# Swapping side chains in an antibody against ribosomal protein bS18

A helical tyrosine near the start of the target chain sits against two phenylalanines of an antibody and hydrogen-bonds to one of its aspartates. It belongs to bS18, a protein of the bacterial small ribosomal subunit, and the antibody is a designed Fv. All structures and outcomes here come from computation, with nothing measured in the lab.

Target: MDCYFCRKNIKEIDFKNTDTLKNFLSGLGKIKSKKRTGLCSLHQRKVTKAIKRARNLGVLSYSSK

Starting design: VH: QITLKESGPTLVKPTQTLTLTCSFSGFSLSTSGVGVGWIRQPPGKALEWLALILSNGNKDHTTSLKTRLTISKDTSKNQVVLTMTNMDPVDTATYYCARQRTSETTISSAFDIWGQGTTVTVSS VL: ELVLTQPPSVSAAPGQKVTISCSGSSSNSGGFIVSWYQQLPGTAPKLLIYDNNKRPSGIPDRFSGSKSGTSATLGITGLQTGDEADYYCGTDDFKTFQYVFGGGTELTVL

Predicted starting complex, target first:
């Protein structure tokens, strides 16, 4: 599978890196589907968890703006 | 001390194939999150990224030149080789190899150590 | 495709402050993480800033980076004549798996 995180050997996703996480949000602030992100299932799950944690802790705004 | 050095021909004729070798020391391509990339710079012009090979063997090439570029590594020799086919005078440039580090947590990449560059002229 | 746009040139007097901008195209904006490179005349580029605002060892703190929205900024204070160089921003493009450099900015110290 041609996943960006797999290609770059990225194993962990820091929820505090909000600029990174924003790449995986739609213009309306929804988490992009696996088809749209191109991530493998593992990394899609990690990104989703990181975004939800970042929003819960207030380091990532609910709006993608 | 980490160093990289480019070697290869300084003059090639149009249509010939260019082969450049990056020899490096002070780090290994067996190390996770490390890669070696190639960047060129035509005289008086901007930097242009060409290709990258990572420690895990994954490769990326600039889209516009993908069919002309091949990148490979020999981890035991601490070498990375770039091959570029069908050279043209517009490919005249200084060619750099550089180490890329990718943060496992930020997914950002940077070329942190550069070779001194080798100038390749393509002329009949 | 992602394009990083920099002003072609900037200038300032010794001792002054200058900023150099790097703007990503709107199609890939909002999430990119920027590095900055200095290229002194006749030399290879050198990494100045990574992860938007972090300095590698040996880079003096008068070099700084920041990012706001789709724009990143390199700041240089206490300008010295030895800072005359070309400055490039760079980033990964998630969509294409490419590394992208900006067009470069020529800094002149008057």
């Amino acid at each position: 599978m041609d996943c960006y995180f797999c290609r770059k050997n990225i194993k962990e996703i820091d929820f505090k890196n909000t600029d990174t996480l924003k790449n995986f949000l739609s213009g309306l602030g929804k988490i992009k589907s696996k088809k749209r992100t191109g991530l493998c299932s593992l990394h899609q799950r990690k990104v989703t968890k990181a975004i939800k944690r970042a929003r819960n802790l207030g380091v990532l705004s609910y709006s993608s703006k | 001390q980490i160093t990289l050095k480019e070697s290869g021909p300084t003059l090639v004729k149009p249509t010939q194939t260019l082969t450049l070798t990056c020899s490096f020391s002070g780090f290994s391509l067996s190390t996770s999150g490390v890669g070696v990339g190639w960047i060129r710079q035509p005289p008086g012009k901007a930097l242009e990224w060409l290709a990258l090979i990572l420690s895990n063997g994954n490769k990326d090439h600039t889209t516009s030149l993908k069919t002309r570029l091949t990148i490979s590594k020999d981890t035991s020799k601490n070498q990375v080789v770039l091959t570029m086919t069908n050279m043209d005078p517009v490919d005249t440039a200084t060619y750099y190899c550089a180490r890329q580090r990718t943060s496992e947590t930020t997914i950002s990449s940077a070329f942190d150590i550069w070779g001194q560059g080798t100038t390749v002229t393509v002329s009949s | 495709e992602l394009v990083l746009t920099q002003p072609p040139s900037v200038s300032a007097a010794p001792g002054q402050k200058v900023t150099i901008s790097c703007s990503g195209s709107s199609s890939n904006s909002g999430g990119f993480i920027v590095s900055w490179y200095q290229q002194l005349p006749g030399t290879a580029p050198k990494l100045l800033i990574y992860d938007n605002n972090k300095r590698p060892s040996g880079i003096p703190d008068r070099f700084s980076g920041s990012k706001s929205g789709t724009s990143a900024t390199l700041g240089i204070t206490g300008l010295q004549t030895g800072d005359e160089a070309d400055y490039y921003c760079g980033t990964d493009d998630f969509k294409t798996f490419q590394y992208v450099f900006g067009g470069g900015t020529e800094l002149t110290v008057l």

Numbering runs sequentially along each chain and follows no antibody scheme. Antibody residues are marked heavy or light, and the others belong to the target. Each mutant is built from, and compared with, the best design so far, called the parent.

In the starting model that tyrosine, Tyr4, is held by light Phe94, light Phe97 and light Asp92. Heavy Asp60 forms a salt bridge with Arg7, and light Lys67 forms another with Asp19. CDR-H3 lies along Phe5, Ile10, Asn17 and Thr20.

(1) Heavy G33N is predicted to bind about as well as the parent. The glycine, in CDR-H1, has no lasting contact with the target, and the asparagine only grazes Lys8 and Asn9. An amide can both donate and accept hydrogen bonds, but this one settles on no partner here. The swap is not kept.

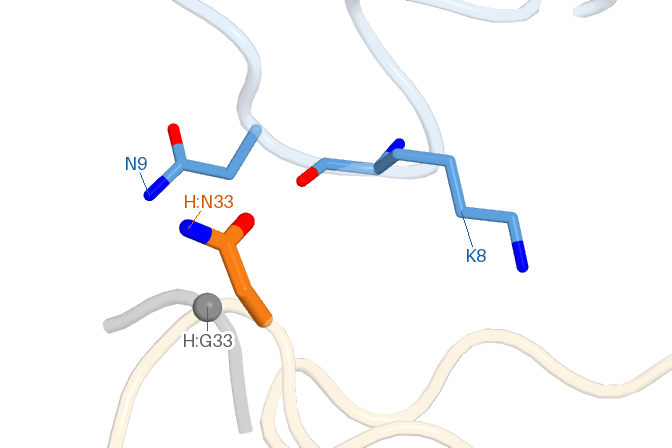
Heavy G33N beside target Lys8 and Asn9, with the old side chain in gray, the new one in orange and the target's residues in blue. In every panel, a dashed line is a polar contact in that particular model; the discussion ignores those that don't recur across predictions.

(2) With heavy D60L + light D92N + light F97P, predicted binding weakens. In the parent, heavy Asp60 pairs with Arg7, light Asp92 hydrogen-bonds to Tyr4, and light Phe97 rests against both target residues. The mutant cannot be placed reliably, so its contacts are unknown. Removing two negative charges and an aromatic ring from this patch is a plausible cause, though no one swap can be blamed. The parent stays.

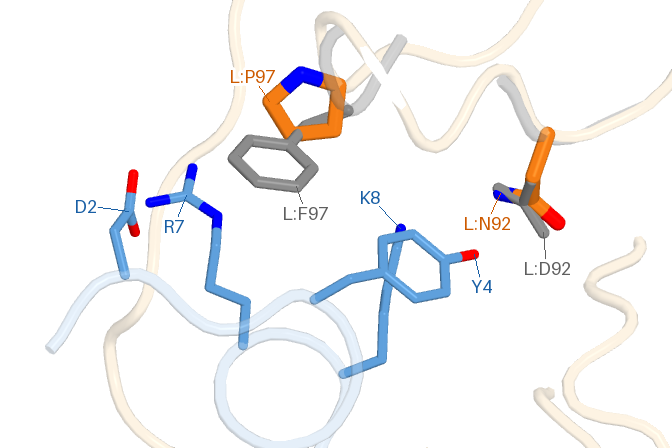
Light F97P + light D92N, laid onto the parent's pose near target Asp2, Tyr4, Arg7 and Lys8.

(3) The computed binding call for heavy D60K + light G31N is a loss. The first swap puts a positive charge where an acid paired with Arg7, which would be expected to repel it. The second adds a side chain to a CDR-L1 glycine whose backbone hydrogen-bonds to Asn23. Either could hurt, and the modelled complex is too uncertain to say which. Both are dropped.

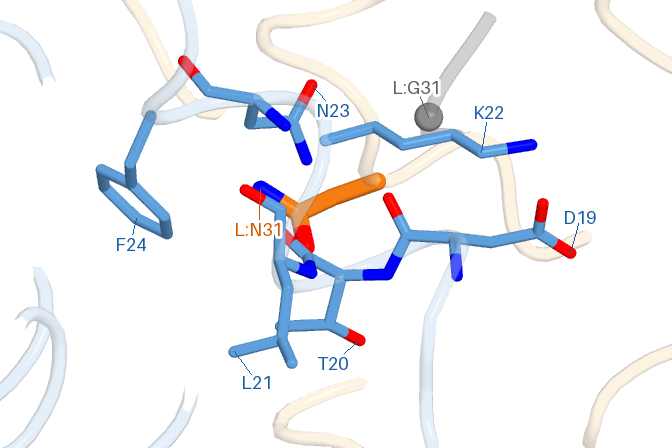
Light G31N, laid onto the parent's pose beside the target stretch from Asp19 to Phe24.

(4) Heavy E104R + heavy I107V is predicted to be favorable for binding. Heavy Glu104 has no regular partner, whereas the arginine brushes Ile10 and Glu12, and a positive charge may be more comfortable near that acid. Heavy Val107 keeps the isoleucine's hydrophobic contacts with Phe5 and Ile10, and also meets Tyr4 through packing and a hydrogen bond from its own backbone. The two CDR-H3 swaps arrive together, so their shares are unknown. This mutant becomes the parent.

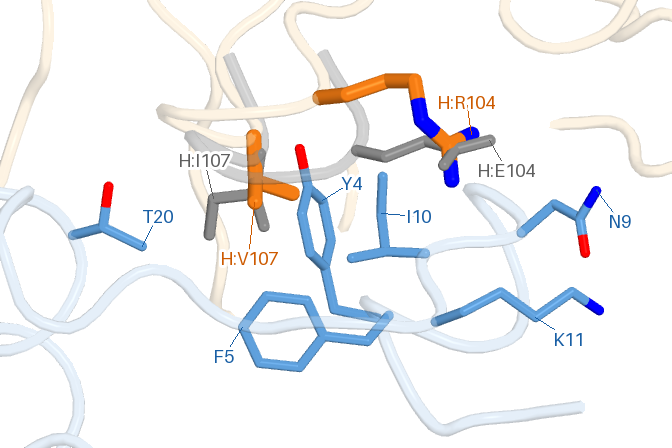
Heavy E104R + heavy I107V with target Tyr4, Phe5, Asn9, Ile10, Lys11 and Thr20.

(5) Light D92I + light F94L is predicted to bind far more loosely than the parent. In the current parent, light Asp92 forms a salt bridge with Lys8, and light Phe94 lies against Tyr4, Thr20 and Asn23. Isoleucine cannot pair with a charge, and leucine lacks the broad, flat face of a ring. That is an inference from chemistry, since no trustworthy arrangement emerges for the mutant. Neither CDR-L3 swap is kept.

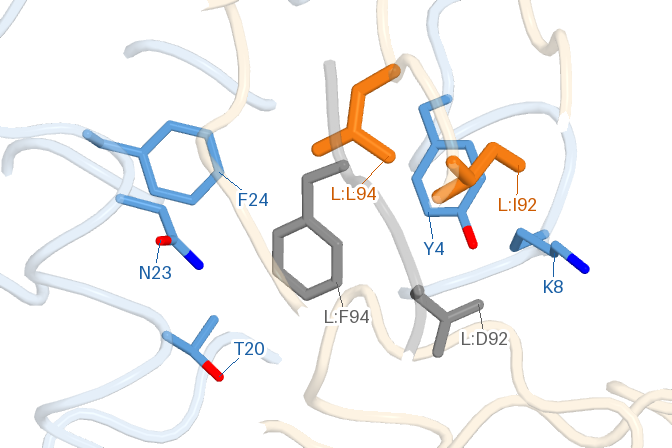
Light D92I + light F94L with target Tyr4, Lys8, Thr20, Asn23 and Phe24.

(6) With heavy R104Y, modelled binding weakens. The arginine only skims Ile10 and Glu12, yet with tyrosine in its place the antibody has no well-defined position on the target. Such faint contacts explain little, but the charge may matter, because electrostatic attraction does not require close packing. The arginine stays.

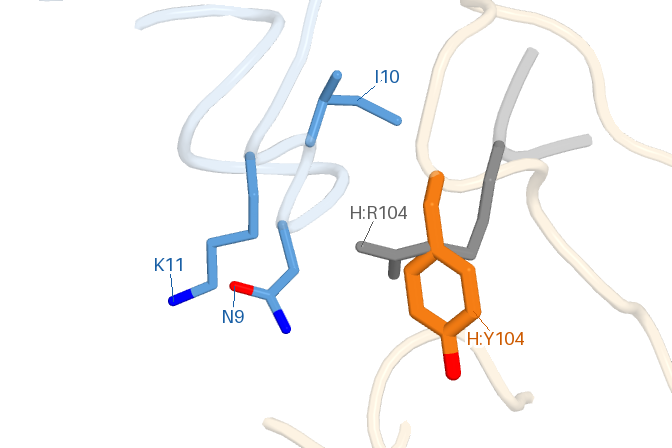
Heavy R104Y near target Asn9, Ile10 and Lys11.

(7) The predicted result for heavy D60Y + heavy V107I is a large loss. Tyrosine replaces the acid that pairs with Arg7, and isoleucine returns where valine touches Tyr4, Phe5 and Ile10. The new contacts cannot be read with confidence. Suspicion falls on the missing salt bridge, since the starting design accommodates isoleucine, but this pair does not isolate it. The parent is unchanged.

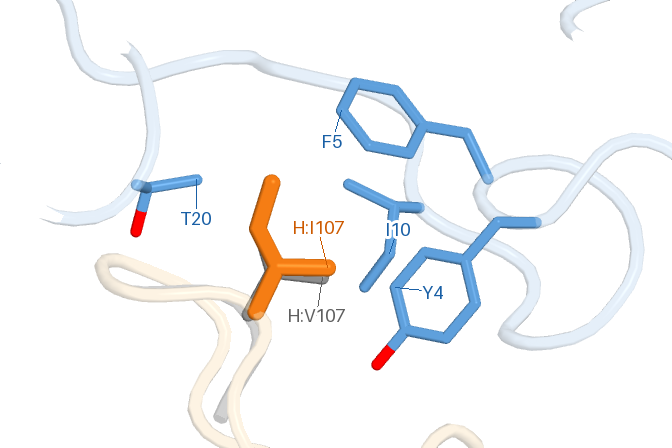
Heavy V107I among target Tyr4, Phe5, Ile10 and Thr20.

(8) Heavy R104G + light F94L is computed to be unfavorable for binding. Glycine gives up the positive charge near Glu12 and may make CDR-H3 floppier, while leucine removes the ring that covers Tyr4, Thr20 and Asn23. The model offers no dependable placement to show which matters more, and both swaps are discarded.

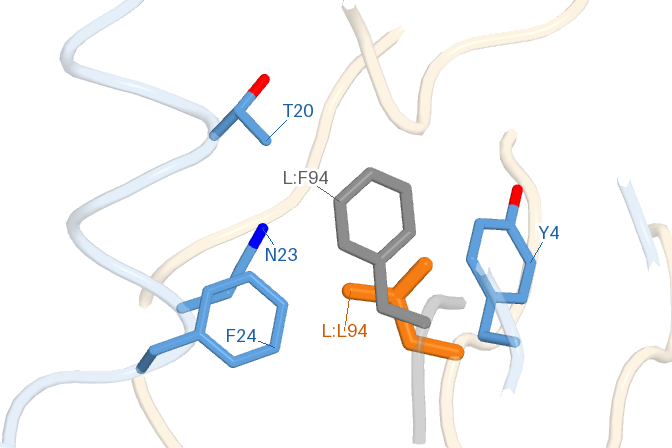
Light F94L with target Tyr4, Thr20, Asn23 and Phe24.

(9) Heavy N58S is predicted to bind more tightly than the parent. The asparagine, in CDR-H2, leans on Arg7 and hydrogen-bonds to its backbone, while the smaller serine hardly reaches it. The contacts do not explain the gain, since the swap gives some up. The serine is carried forward in the new parent.

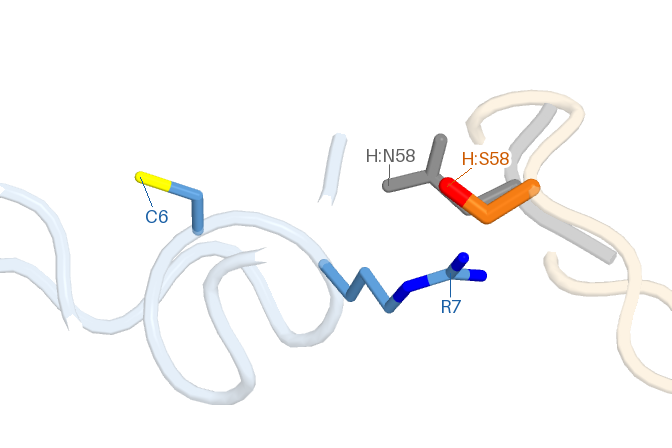
Heavy N58S beside target Cys6 and Arg7.

(10) With heavy S58E, predicted binding holds steady. Glutamate reaches further than serine, lying against Arg7 and forming a salt bridge with it. The cost of stripping water from a charged group and pinning a flexible side chain may cancel the benefit, so a new salt bridge need not be a net gain. The parent keeps its serine.

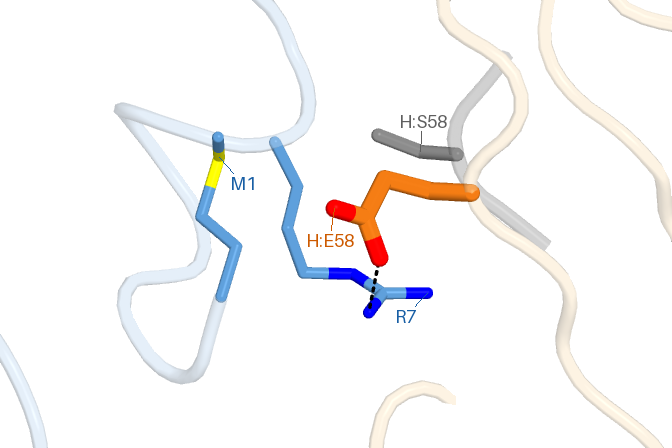
Heavy S58E with target Met1 and Arg7.

(11) The computed binding call for heavy R104K is no change. In this parent the arginine hydrogen-bonds to the backbone of Asn9, whereas lysine makes only glancing contact with Asn9, Ile10 and Glu12. Since lysine does about as well and tyrosine does worse, the shared positive charge seems to matter more than that bond. Arginine remains.

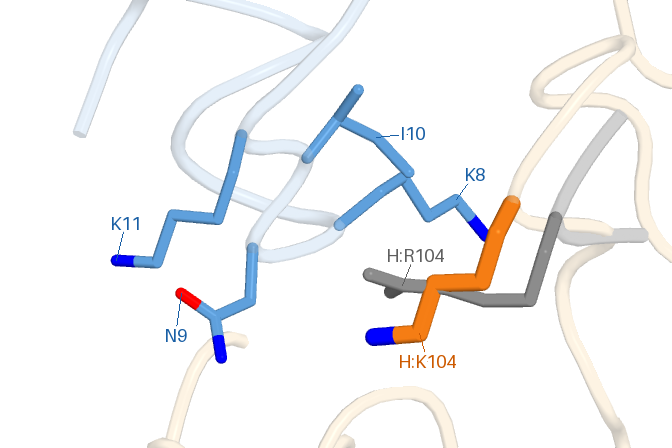
Heavy R104K near target Lys8, Asn9, Ile10 and Lys11.

(12) Heavy S109G + light K95F is predicted to be unfavorable for binding. Glycine loses the serine's hydrogen bond to Lys8, and the light-chain swap trades a faint contact with Arg36 for faint ones with Asn23 and Lys32. Elsewhere, heavy Leu54 and light Asp92 pick up Lys8 as heavy Thr102 lets go of it, while heavy Thr106 loses its backbone bond to Thr20 and light Ile33 leaves Asp19. The new ring apparently finds little to bury in return. Neither swap is kept.

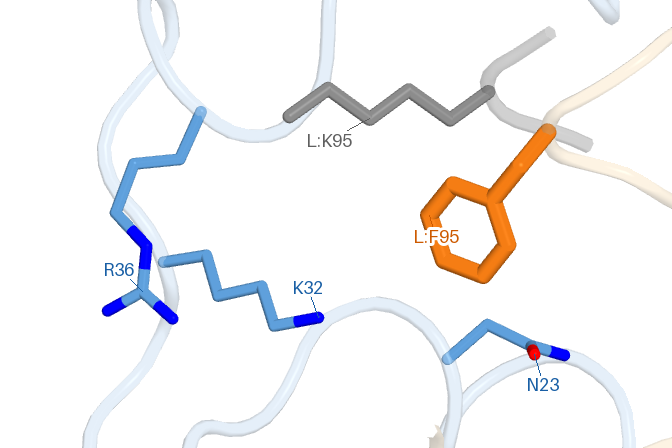
Light K95F with target Asn23, Lys32 and Arg36.

(13) Heavy G33N + heavy V107I + heavy S108E is predicted to bind far more tightly than the parent. Heavy Asn33 now hydrogen-bonds to Asn9 and to the backbone of Lys8. Heavy Ile107 stays against Tyr4 but leaves Phe5 and Ile10 for Thr20, and its backbone bond moves from Tyr4 to Thr20. Heavy Ser108 grazes Tyr4, and the glutamate replacing it has no stable contact. Nearby, heavy Thr105 trades its bond to Asn17 for contact with Glu12 and a backbone-to-backbone bond with Asp14. This suggests that CDR-H3 settles differently. Heavy G33N alone is neutral in the starting design, so its value may depend on its surroundings. All three swaps join the parent.

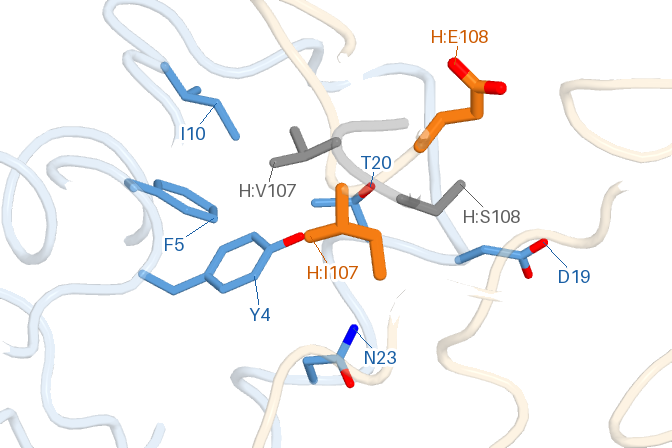
Heavy V107I + heavy S108E with target Tyr4, Phe5, Ile10, Asp19, Thr20 and Asn23.

(14) With heavy T106S + light G31H + light F94W, predicted binding weakens sharply. Heavy Thr106 rests on Asn17, but serine only brushes it and its neighbors. Light His31 exchanges the glycine's bond to Asn23 for contact with Phe24 and a bond to the backbone of Thr37. Light Trp94 keeps Tyr4, Phe5 and Phe24 but also loses Asn23. The antibody shifts, perhaps to fit the larger side chains, and other contacts with Glu12, Asp19 and Thr20 slip. The parent stands.

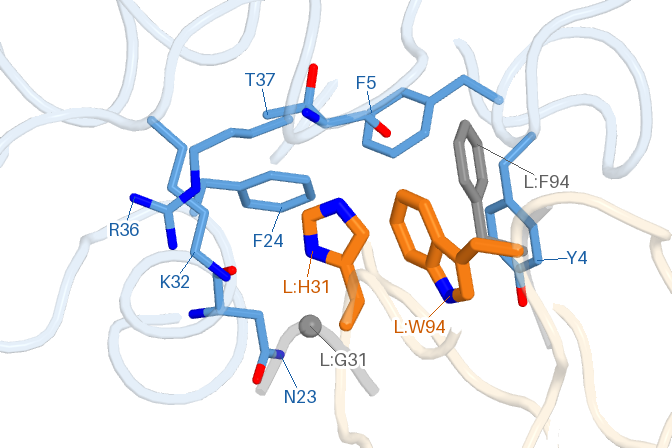
Light G31H + light F94W, with the parent laid onto the mutant's pose, near target Tyr4, Phe5, Asn23, Phe24 and Thr37.

(15) The predicted result for heavy A110K is no change. Neither side chain holds a contact with the target, which probably explains the tolerance. Around it, heavy Asn33 engages Asn9 further and heavy Asp60 gains a salt bridge to Lys8, while light Asp92 loses its links to Tyr4 and Lys8. The alanine stays.

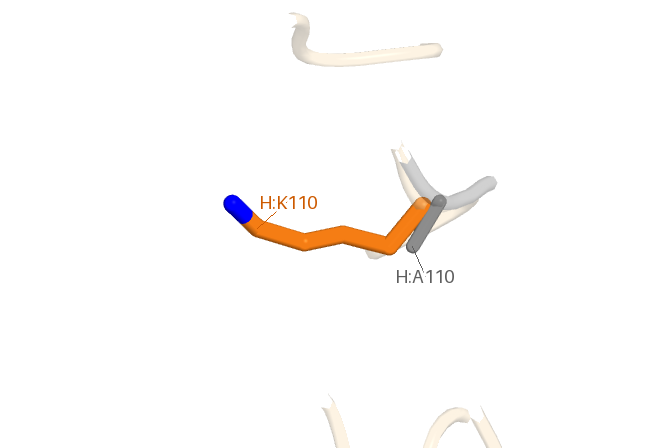
Heavy A110K, with no target residue close enough to be drawn.

The best design is mutant 13, predicted to bind far better than the start and modelled with a confident interface. It carries G33N + N58S + E104R + S108E, all in the heavy chain, with heavy position 107 back at its original isoleucine.

Final design: VH: QITLKESGPTLVKPTQTLTLTCSFSGFSLSTSNVGVGWIRQPPGKALEWLALILSNGSKDHTTSLKTRLTISKDTSKNQVVLTMTNMDPVDTATYYCARQRTSRTTIESAFDIWGQGTTVTVSS VL: ELVLTQPPSVSAAPGQKVTISCSGSSSNSGGFIVSWYQQLPGTAPKLLIYDNNKRPSGIPDRFSGSKSGTSATLGITGLQTGDEADYYCGTDDFKTFQYVFGGGTELTVL

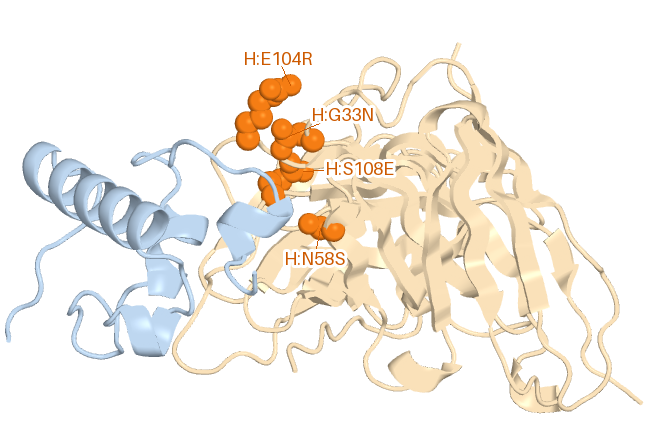
The whole final complex, with the target in pale blue, the antibody in pale orange and the side chains that differ from the start as orange spheres.

What does bS18 want from a binder? The predictions favor aromatic rings around Tyr4, supplied by light Phe94 and light Phe97, and acids facing Arg7 and Lys8, supplied by heavy Asp60 and light Asp92. Light Asn52 and light Lys67 meet Asp19, though neither is varied here. In CDR-H3, the models favor arginine or lysine at heavy 104 and a branched hydrophobic side chain at heavy 107, with backbone bonds from the loop to Asp14 and Thr20. Serine or glutamate serves at heavy 58, while heavy Asn33 and heavy Glu108 are supported only as part of a combination.

The predictions argue against removing the acids at heavy 60 and light 92, replacing the phenylalanines or enlarging light Gly31, although each warning comes from mutants with several swaps. They favor judging the interface as a whole, since one added contact can bring nothing and one lost contact can accompany a gain.